# Side-chain replacements in an antibody Fv against a Streptomyces domain

The target was a peptidoglycan binding-like domain-containing protein from Streptomyces, possibly represented here by a single domain.

Target sequence: MLRLGDDDPEVLELQLRLNQLGFYYGDFDQNFDDQVEEAVIAFQKKRDIPEEKEKRGVYGFVTRTQLESETKEP

Starting Fv: VH: DVKLQESGGGLVQPGGSLKLSCAASGFTFSSYEMSWVRQTPEKRLEWVAYIDDDGSIIYYPDTVKGRFTISRDNAKNTLYLQMNSLKEDTAMYYCARHDLLDKDNQILDVWGAGTTVTVSS VL: DIQMTQSPSSLSASLGGKVTITCKASQDIFGFVAWYQHKPGKGPRLLIHYTSTLQPGIPSRFSGSGSGRDYSFSISNLEPEDIATYYCLQKLLPLTFGGGTKLEIK

A model of the two together, with the target as the first chain:
């Protein structure tokens, strides 16, 4: 589970996958900043991921499963 | 046959406006993300606008932001580029399709033949 | 934005020969590179995506390789139809193209 403030190699993969779909245009720096959070929220909303299944702005199992199904592993 | 056909190019004065169209056929237009790419007189290719399948995600580089508007009409299988306040924008303008079928997103796999825009006094 | 430095800007080669074009990215692009052929009066034609994957219908004499920031594109057994300008494209958004390589056959 990744969220605002995390600095993790998995954030780099998240940034690259969100970029592939046009949700993220920031740096590929492994830092889960406000821009990454906004991109996760936008992806969750566009894919109709229910807030009760996963909190907006948090990259957990539900959001990861959807994002990985749509994007190429870098 | 997958085909894209641009139209609406022409000669325009600096500060003027022009609207380009791109007619799509041979594929389900509403399922594909689209872009406008231009080729300058110096033969450089520049990405100038992006729109996702339903128009909810749009991108412009700073060089055209605020002056260009990309839009689409999925019922008419048509992509548009409204260009305002024209200045150093002389180029051949192409519409191009993003291939989403192999999850290698952002591949411009099909392009039109282009339409020429000339900004001249 | 990621800059793509494409070399050389022009080439002249013999029929049946081999040429190699390179692109260097300003940062790692994780293999997200494509190569295009562009002839006057036509739209660019996608040849190779994701470093080395040939598009359907593209002859195997076209090839690509590379990793990190450094990518190469080669044409072997040059034919007259290969006269064109070639571009690399890095596919991380925002998209950016190399400056192009004009290929002539002598």
């Amino acid at each position: 589970m990744l969220r605002l403030g995390d600095d993790d190699p998995e954030v780099l993969e998240l940034q690259l996958r969100l970029n592939q779909l046009g949700f993220y245009y920031g740096d590929f720096d492994q830092n889960f900043d406000d821009q990454v959070e906004e991109a996760v929220i936008a992806f969750q909303k566009k894919r109709d991921i229910p807030e009760e299944k996963e909190k907006r702005g948090v990259y957990g199992f539900v959001t990861r499963t959807q994002l990985e199904s749509e994007t190429k592993e870098p | 046959d997958v085909k894209l056909q641009e139209s609406g190019g022409g000669l325009v004065q600096p500060g003027g406006s022009l609207k380009l169209s791109c007619a799509a056929s041979g594929f389900t237009f509403s399922s594909y993300e689209m872009s406008w790419v231009r080729q300058t007189p110096e033969k450089r290719l520049e990405w100038v606008a992006y729109i996702d399948d339903d128009g909810s995600i749009i991108y412009y580089p700073d060089t055209v932001k605020g002056r260009f508007t990309i839009s689409r009409d999925n019922a008419k299988n048509t992509l548009y580029l409204q260009m305002n306040s024209l200045k150093e924008d002389t180029a051949m303008y192409y519409c191009a399709r993003h291939d989403l079928l192999d999850k290698d997103n952002q591949i411009l796999d099909v392009w039109g033949a282009g339409t020429t825009v000339t900004v001249s006094s | 934005d990621i800059q793509m430095t494409q070399s050389p800007s022009s080439l002249s080669a013999s029929l049946g020969g081999k040429v190699t074009i390179t692109c260097k990215a300003s940062q790692d692009i994780f293999g997200f590179v494509a190569w295009y052929q562009h002839k006057p009066g036509k739209g660019p034609r996608l040849l190779i995506h994701y470093t080395s994957t040939l598009q359907p219908g593209i002859p195997s004499r076209f090839s690509g390789s590379g990793s990190g920031r450094d990518y190469s594109f080669s044409i072997s057994n040059l034919e007259p139809e290969d006269i064109a300008t070639y571009y690399c494209l890095q596919k991380l958004l925002p998209l950016t193209f190399g400056g192009g390589t004009k290929l002539e056959i002598k």

The site combined helical target residues, including Leu16, Asn19, Gln20 and Lys46, with loops spanning Gly22–Phe28 and Thr71–Pro74. Numbering is sequential along each chain. All structures and binding effects were computed, and none was measured. Each variant was built from, and compared with, the best design so far (the parent).

## 1. Heavy-chain D53W and light-chain L93Y

In predicted binding, heavy-chain D53W with light-chain L93Y was a large step backward. No reliable pose emerged. In the parent, Asp53 formed a salt bridge with target Lys46, while Leu93 contacted target Asn19 and Tyr25. Lost charge or added bulk could have been responsible.

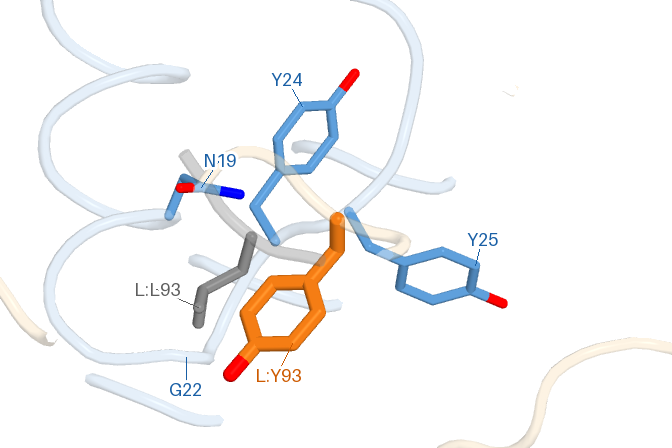
Light-chain L93Y near target Asn19 and Tyr25, with the old side chain gray, the new one orange and target residues blue. Throughout, dashed lines are the polar contacts of just the one model drawn; the description keeps to bonds found in a majority of the models.

## 2. Light-chain F32L

The expected effect of light-chain F32L on affinity was detrimental. Phe32 in CDR-L1 had packed against target Gln20, Lys72 and Pro74, whereas leucine held no stable contact. Hydrophobicity without the broad ring was apparently insufficient.

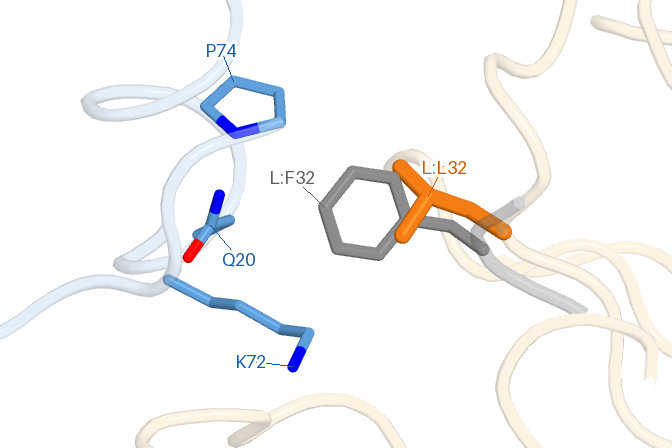
Light-chain F32L with target Gln20, Lys72 and Pro74.

## 3. Heavy-chain D52Y and D104R, light-chain P94F

According to the model, heavy-chain D52Y and D104R with light-chain P94F probably lowered affinity sharply. The variant could not be placed with confidence. It removed the Asp52 salt bridge to target Lys46, put a positive charge near target Lys72 and replaced the proline lying against target Tyr25. These effects were not separable.

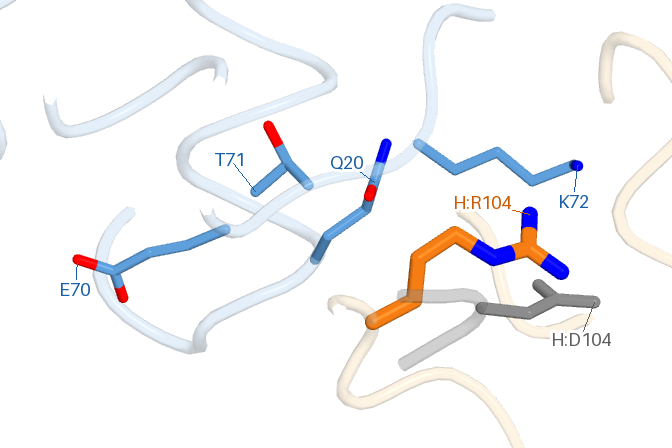
Heavy-chain D104R near target Lys72, overlaid on the parent's pose.

## 4. Light-chain F30Y and L92F

Light-chain F30Y with L92F was predicted to leave the Fv less able to bind. Position 30 kept target Leu16 but exchanged Leu12 for Pro74. Position 92 added target Asn19 to Leu16 and Phe28. However, neighboring Leu93 and Pro94 lost packing against target Asn19 and Tyr25, respectively, suggesting a disturbed CDR-L3.

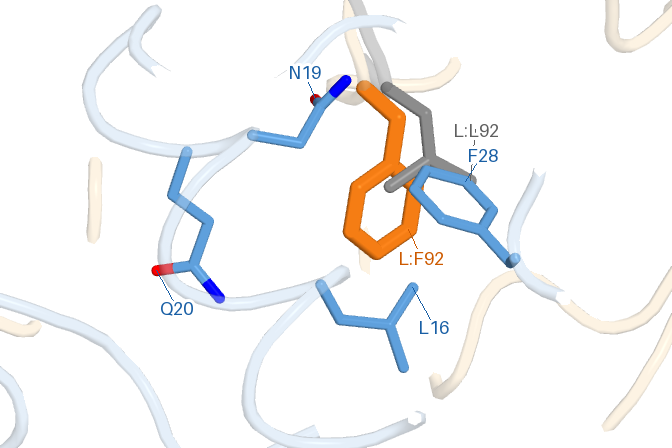
Light-chain L92F with target Leu16, Asn19, Gln20 and Phe28.

## 5. Light-chain K91D and L92G

With light-chain K91D and L92G, computed affinity was far below the parent's. The pose was unresolved. Lys91 had only grazed target Asn19, but Leu92 had covered target Leu16 and Phe28. Glycine's lack of a side chain may have mattered, as may the charge reversal.

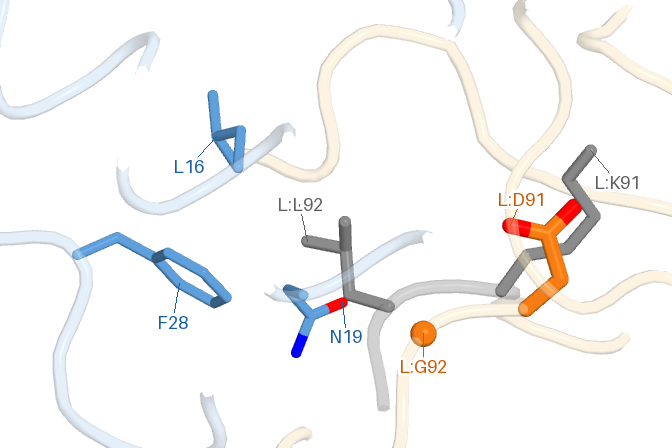
Light-chain K91D and L92G superposed on the parent's pose, with target Leu16, Asn19 and Phe28.

## 6. Heavy-chain Y59F and light-chain P94T

For modelled binding, heavy-chain Y59F with light-chain P94T was very harmful. Both original residues had packed against target Tyr25. The replacements removed a hydroxyl and a rigid ring, but without a dependable pose neither could be singled out.

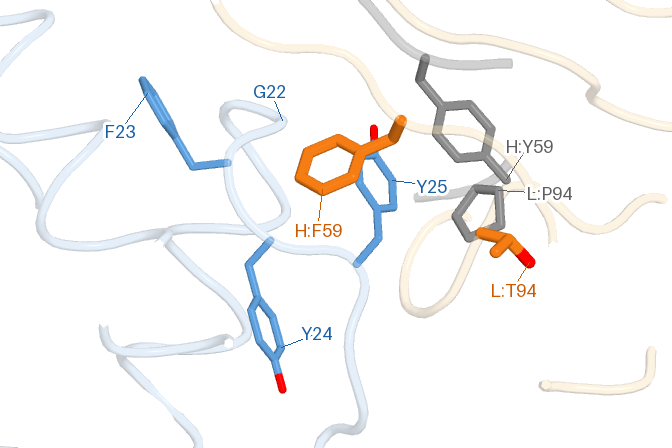
Heavy-chain Y59F and light-chain P94T beside target Gly22–Tyr25.

## 7. Light-chain P94G

In predicted binding, light-chain P94G fell far behind the parent. This replacement alone left no credible pose. Proline probably both supplied a surface for target Tyr25 and restrained CDR-L3, consistent with the earlier variants carrying phenylalanine or threonine here.

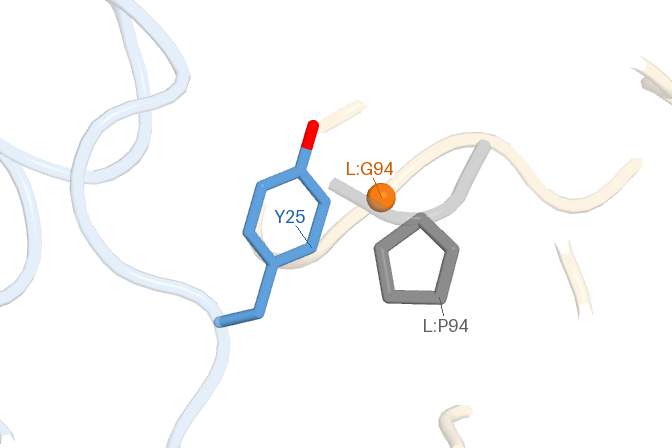
Light-chain P94G and target Tyr25, overlaid on the parent's pose.

## 8. Light-chain F32S

The computed effect of light-chain F32S on affinity was unfavorable. Serine kept none of the ring's contacts with target Gln20, Lys72 and Pro74, and light-chain Pro94 lost its packing on target Tyr25. Like leucine, serine seemed unable to span this surface.

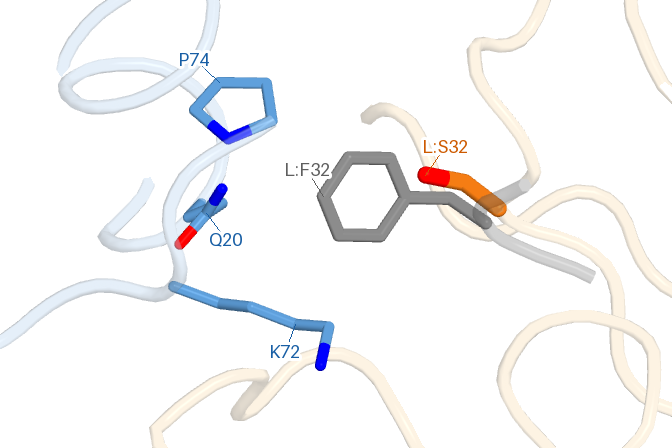
Light-chain F32S with target Gln20, Lys72 and Pro74.

## 9. Light-chain K91L

According to the model, light-chain K91L probably boosted affinity, and it was carried forward. Both side chains made only marginal contact with target Asn19. Elsewhere, heavy-chain Asn105 gained packing on target Leu21, while light-chain Phe32 lost target Lys72. The benefit may have been indirect, with an uncharged residue helping neighboring loops settle.

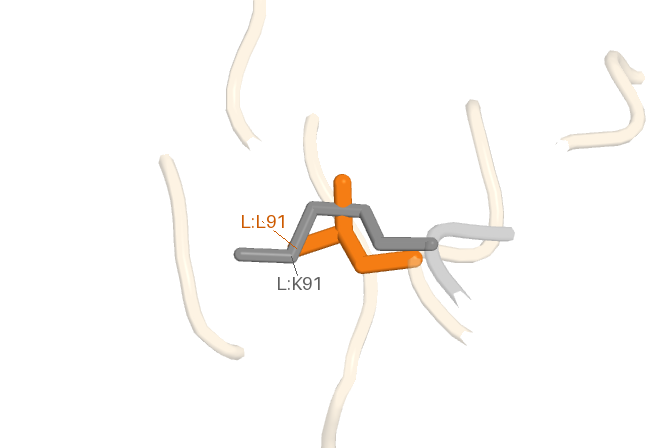
Light-chain K91L, with no target residue close enough to be drawn.

## 10. Light-chain F30W and F32T

Light-chain F30W with F32T was expected to weaken binding relative to the new parent. Tryptophan added target Phe28 to Leu12 and Leu16, but threonine gave up target Gln20 and Pro74. Light-chain Leu92 also lost target Leu16. New hydrogen bonds from CDR-H3 to the target backbone apparently did not compensate.

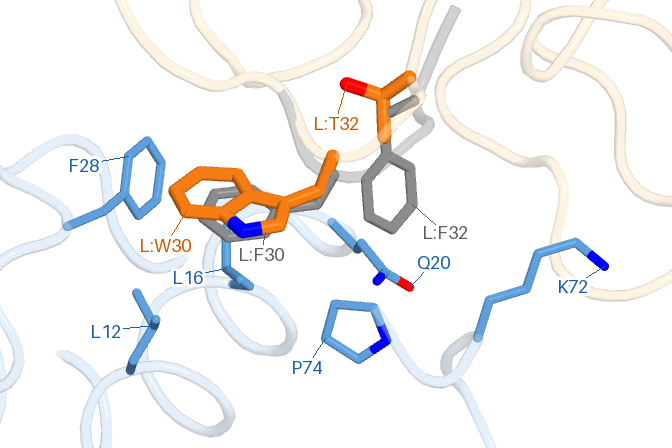
Light-chain F30W and F32T with target Leu12, Leu16, Gln20, Phe28 and Pro74.

## 11. Heavy-chain D53A and N105I, light-chain P94F

With heavy-chain D53A and N105I plus light-chain P94F, predicted affinity was much lower. No trustworthy pose was obtained. In the parent, Asp53 paired with target Lys46, and Asn105 touched target Leu21 and hydrogen-bonded to the target Glu70 backbone. Losing Pro94 might alone have sufficed, given variant 7.

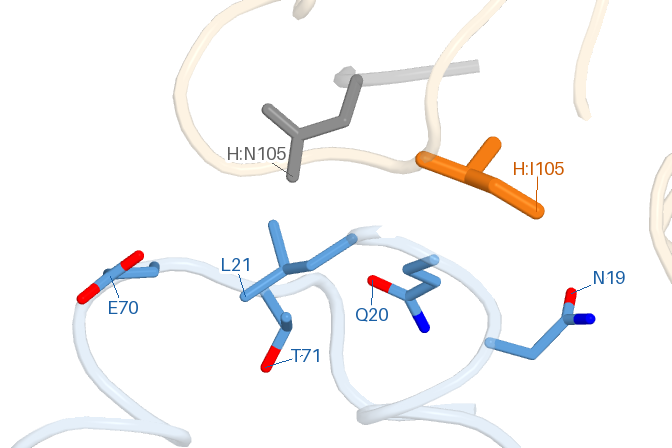
Heavy-chain N105I near target Leu21 and Glu70.

## 12. Heavy-chain K103Y and Q106L, light-chain F30Y

For modelled binding, heavy-chain K103Y and Q106L with light-chain F30Y were beneficial, and all were retained. Tyr103 packed against target Thr71 and Lys72, replacing lysine's contacts along target Glu68–Thr71. Position 106 shifted from target Gln20 to Asn19, and position 30 kept only target Leu16.

Heavy-chain Tyr59 gained hydrogen bonds to the backbone of target Gly22 and Phe23, although heavy-chain Asp104 lost a salt bridge with target Lys72. Less polar CDR-H3 side chains may have seated the Fv better, but no replacement was tested alone.

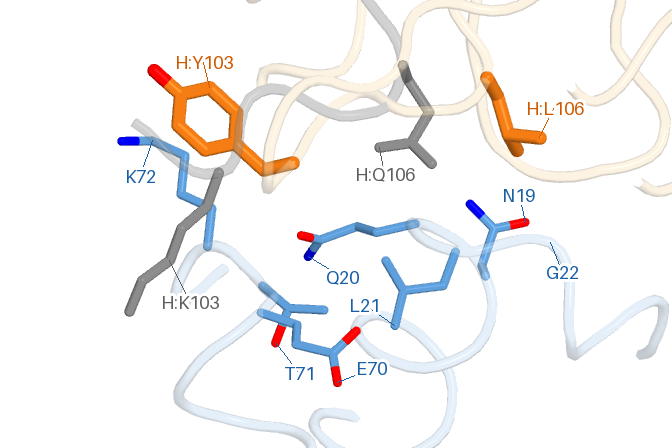
Heavy-chain K103Y and Q106L with target Asn19, Gln20, Thr71 and Lys72.

## 13. Light-chain L92Y

In predicted binding, light-chain L92Y was a step backward. Tyrosine kept target Leu16 and Phe28 and added Asn19 and Gln20. However, backbone hydrogen bonds were lost from light-chain Leu91 to target Asn19 and from heavy-chain Asn105 to target Gln20. As in variant 4, a ring here may have displaced its neighbors.

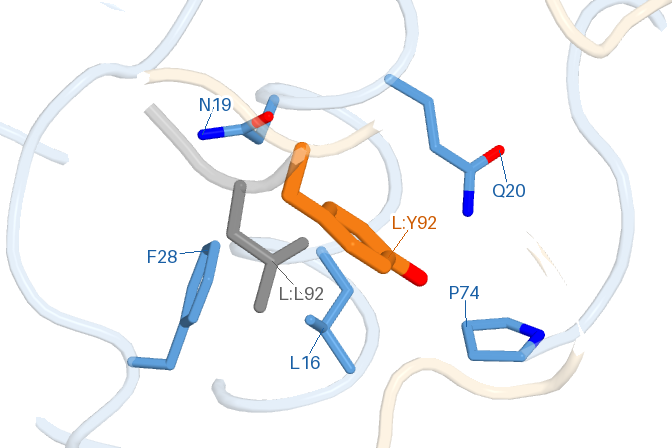
Light-chain L92Y with target Leu16, Asn19, Gln20 and Phe28.

## 14. Light-chain L91F and L92I

The expected effect of light-chain L91F with L92I was strongly detrimental. Position 91 lost its backbone hydrogen bond to target Asn19, and Ile92 kept target Phe28 but not Leu16. Heavy-chain Trp47 and Tyr59 lost contact with target Tyr25 and Gly22, respectively. Despite some new packing, the altered shapes appeared to unsettle the interface.

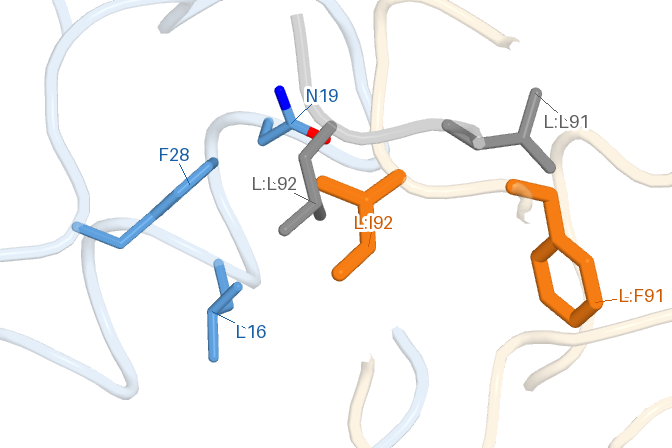
Light-chain L91F and L92I with target Leu16, Asn19 and Phe28.

## 15. Heavy-chain E33A and light-chain G31N

According to the model, heavy-chain E33A with light-chain G31N probably raised affinity, and both were kept. Neither position contacted the target steadily, before or after. Light-chain Tyr30 gained packing on target Pro74, but the contacts did not clearly explain the result.

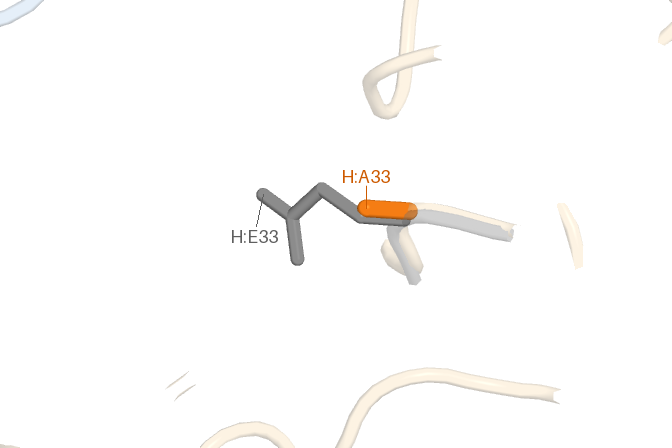
Heavy-chain E33A, with no target residue near enough to be shown.

## Final design and target preferences

Variant 15 was the best overall, with a confidently modelled interface and far better predicted binding than the starting Fv. It carried heavy-chain E33A, K103Y and Q106L, and light-chain F30Y, G31N and K91L.

Final Fv: VH: DVKLQESGGGLVQPGGSLKLSCAASGFTFSSYAMSWVRQTPEKRLEWVAYIDDDGSIIYYPDTVKGRFTISRDNAKNTLYLQMNSLKEDTAMYYCARHDLLDYDNLILDVWGAGTTVTVSS VL: DIQMTQSPSSLSASLGGKVTITCKASQDIYNFVAWYQHKPGKGPRLLIHYTSTLQPGIPSRFSGSGSGRDYSFSISNLEPEDIATYYCLQLLLPLTFGGGTKLEIK

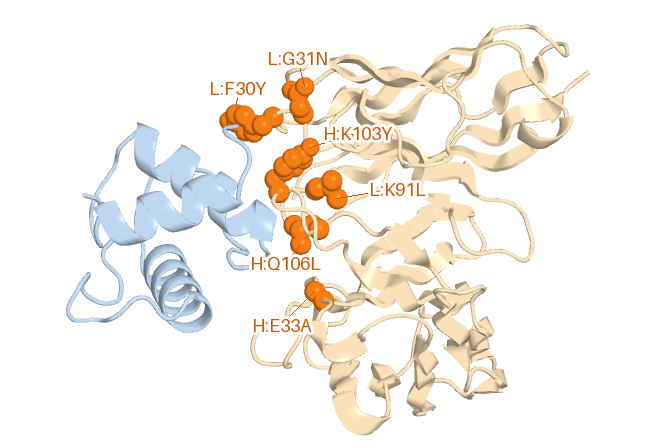
The final complex, with the target pale blue, the binder pale orange and side chains differing from the start as orange spheres.

The predictions favored enclosing target Tyr25 with light-chain Leu93 and Pro94 and heavy-chain Trp47 and Tyr59, the last also hydrogen-bonding to the adjacent target backbone. Target Lys46 was met by heavy-chain aspartates 52–54, although their individual importance was not isolated. Heavy-chain Tyr103 and Leu106, introduced as part of a group, covered target Thr71–Lys72 and Asn19.

On the light chain, the predictions favored phenylalanine at 32 against target Gln20, leucine at 92 against target Leu16 and Phe28, and leucine at 91, whose backbone bonded to target Asn19. They argued against replacing Pro94, shrinking Phe32, or adding aromatic bulk at 92 at the expense of neighboring contacts.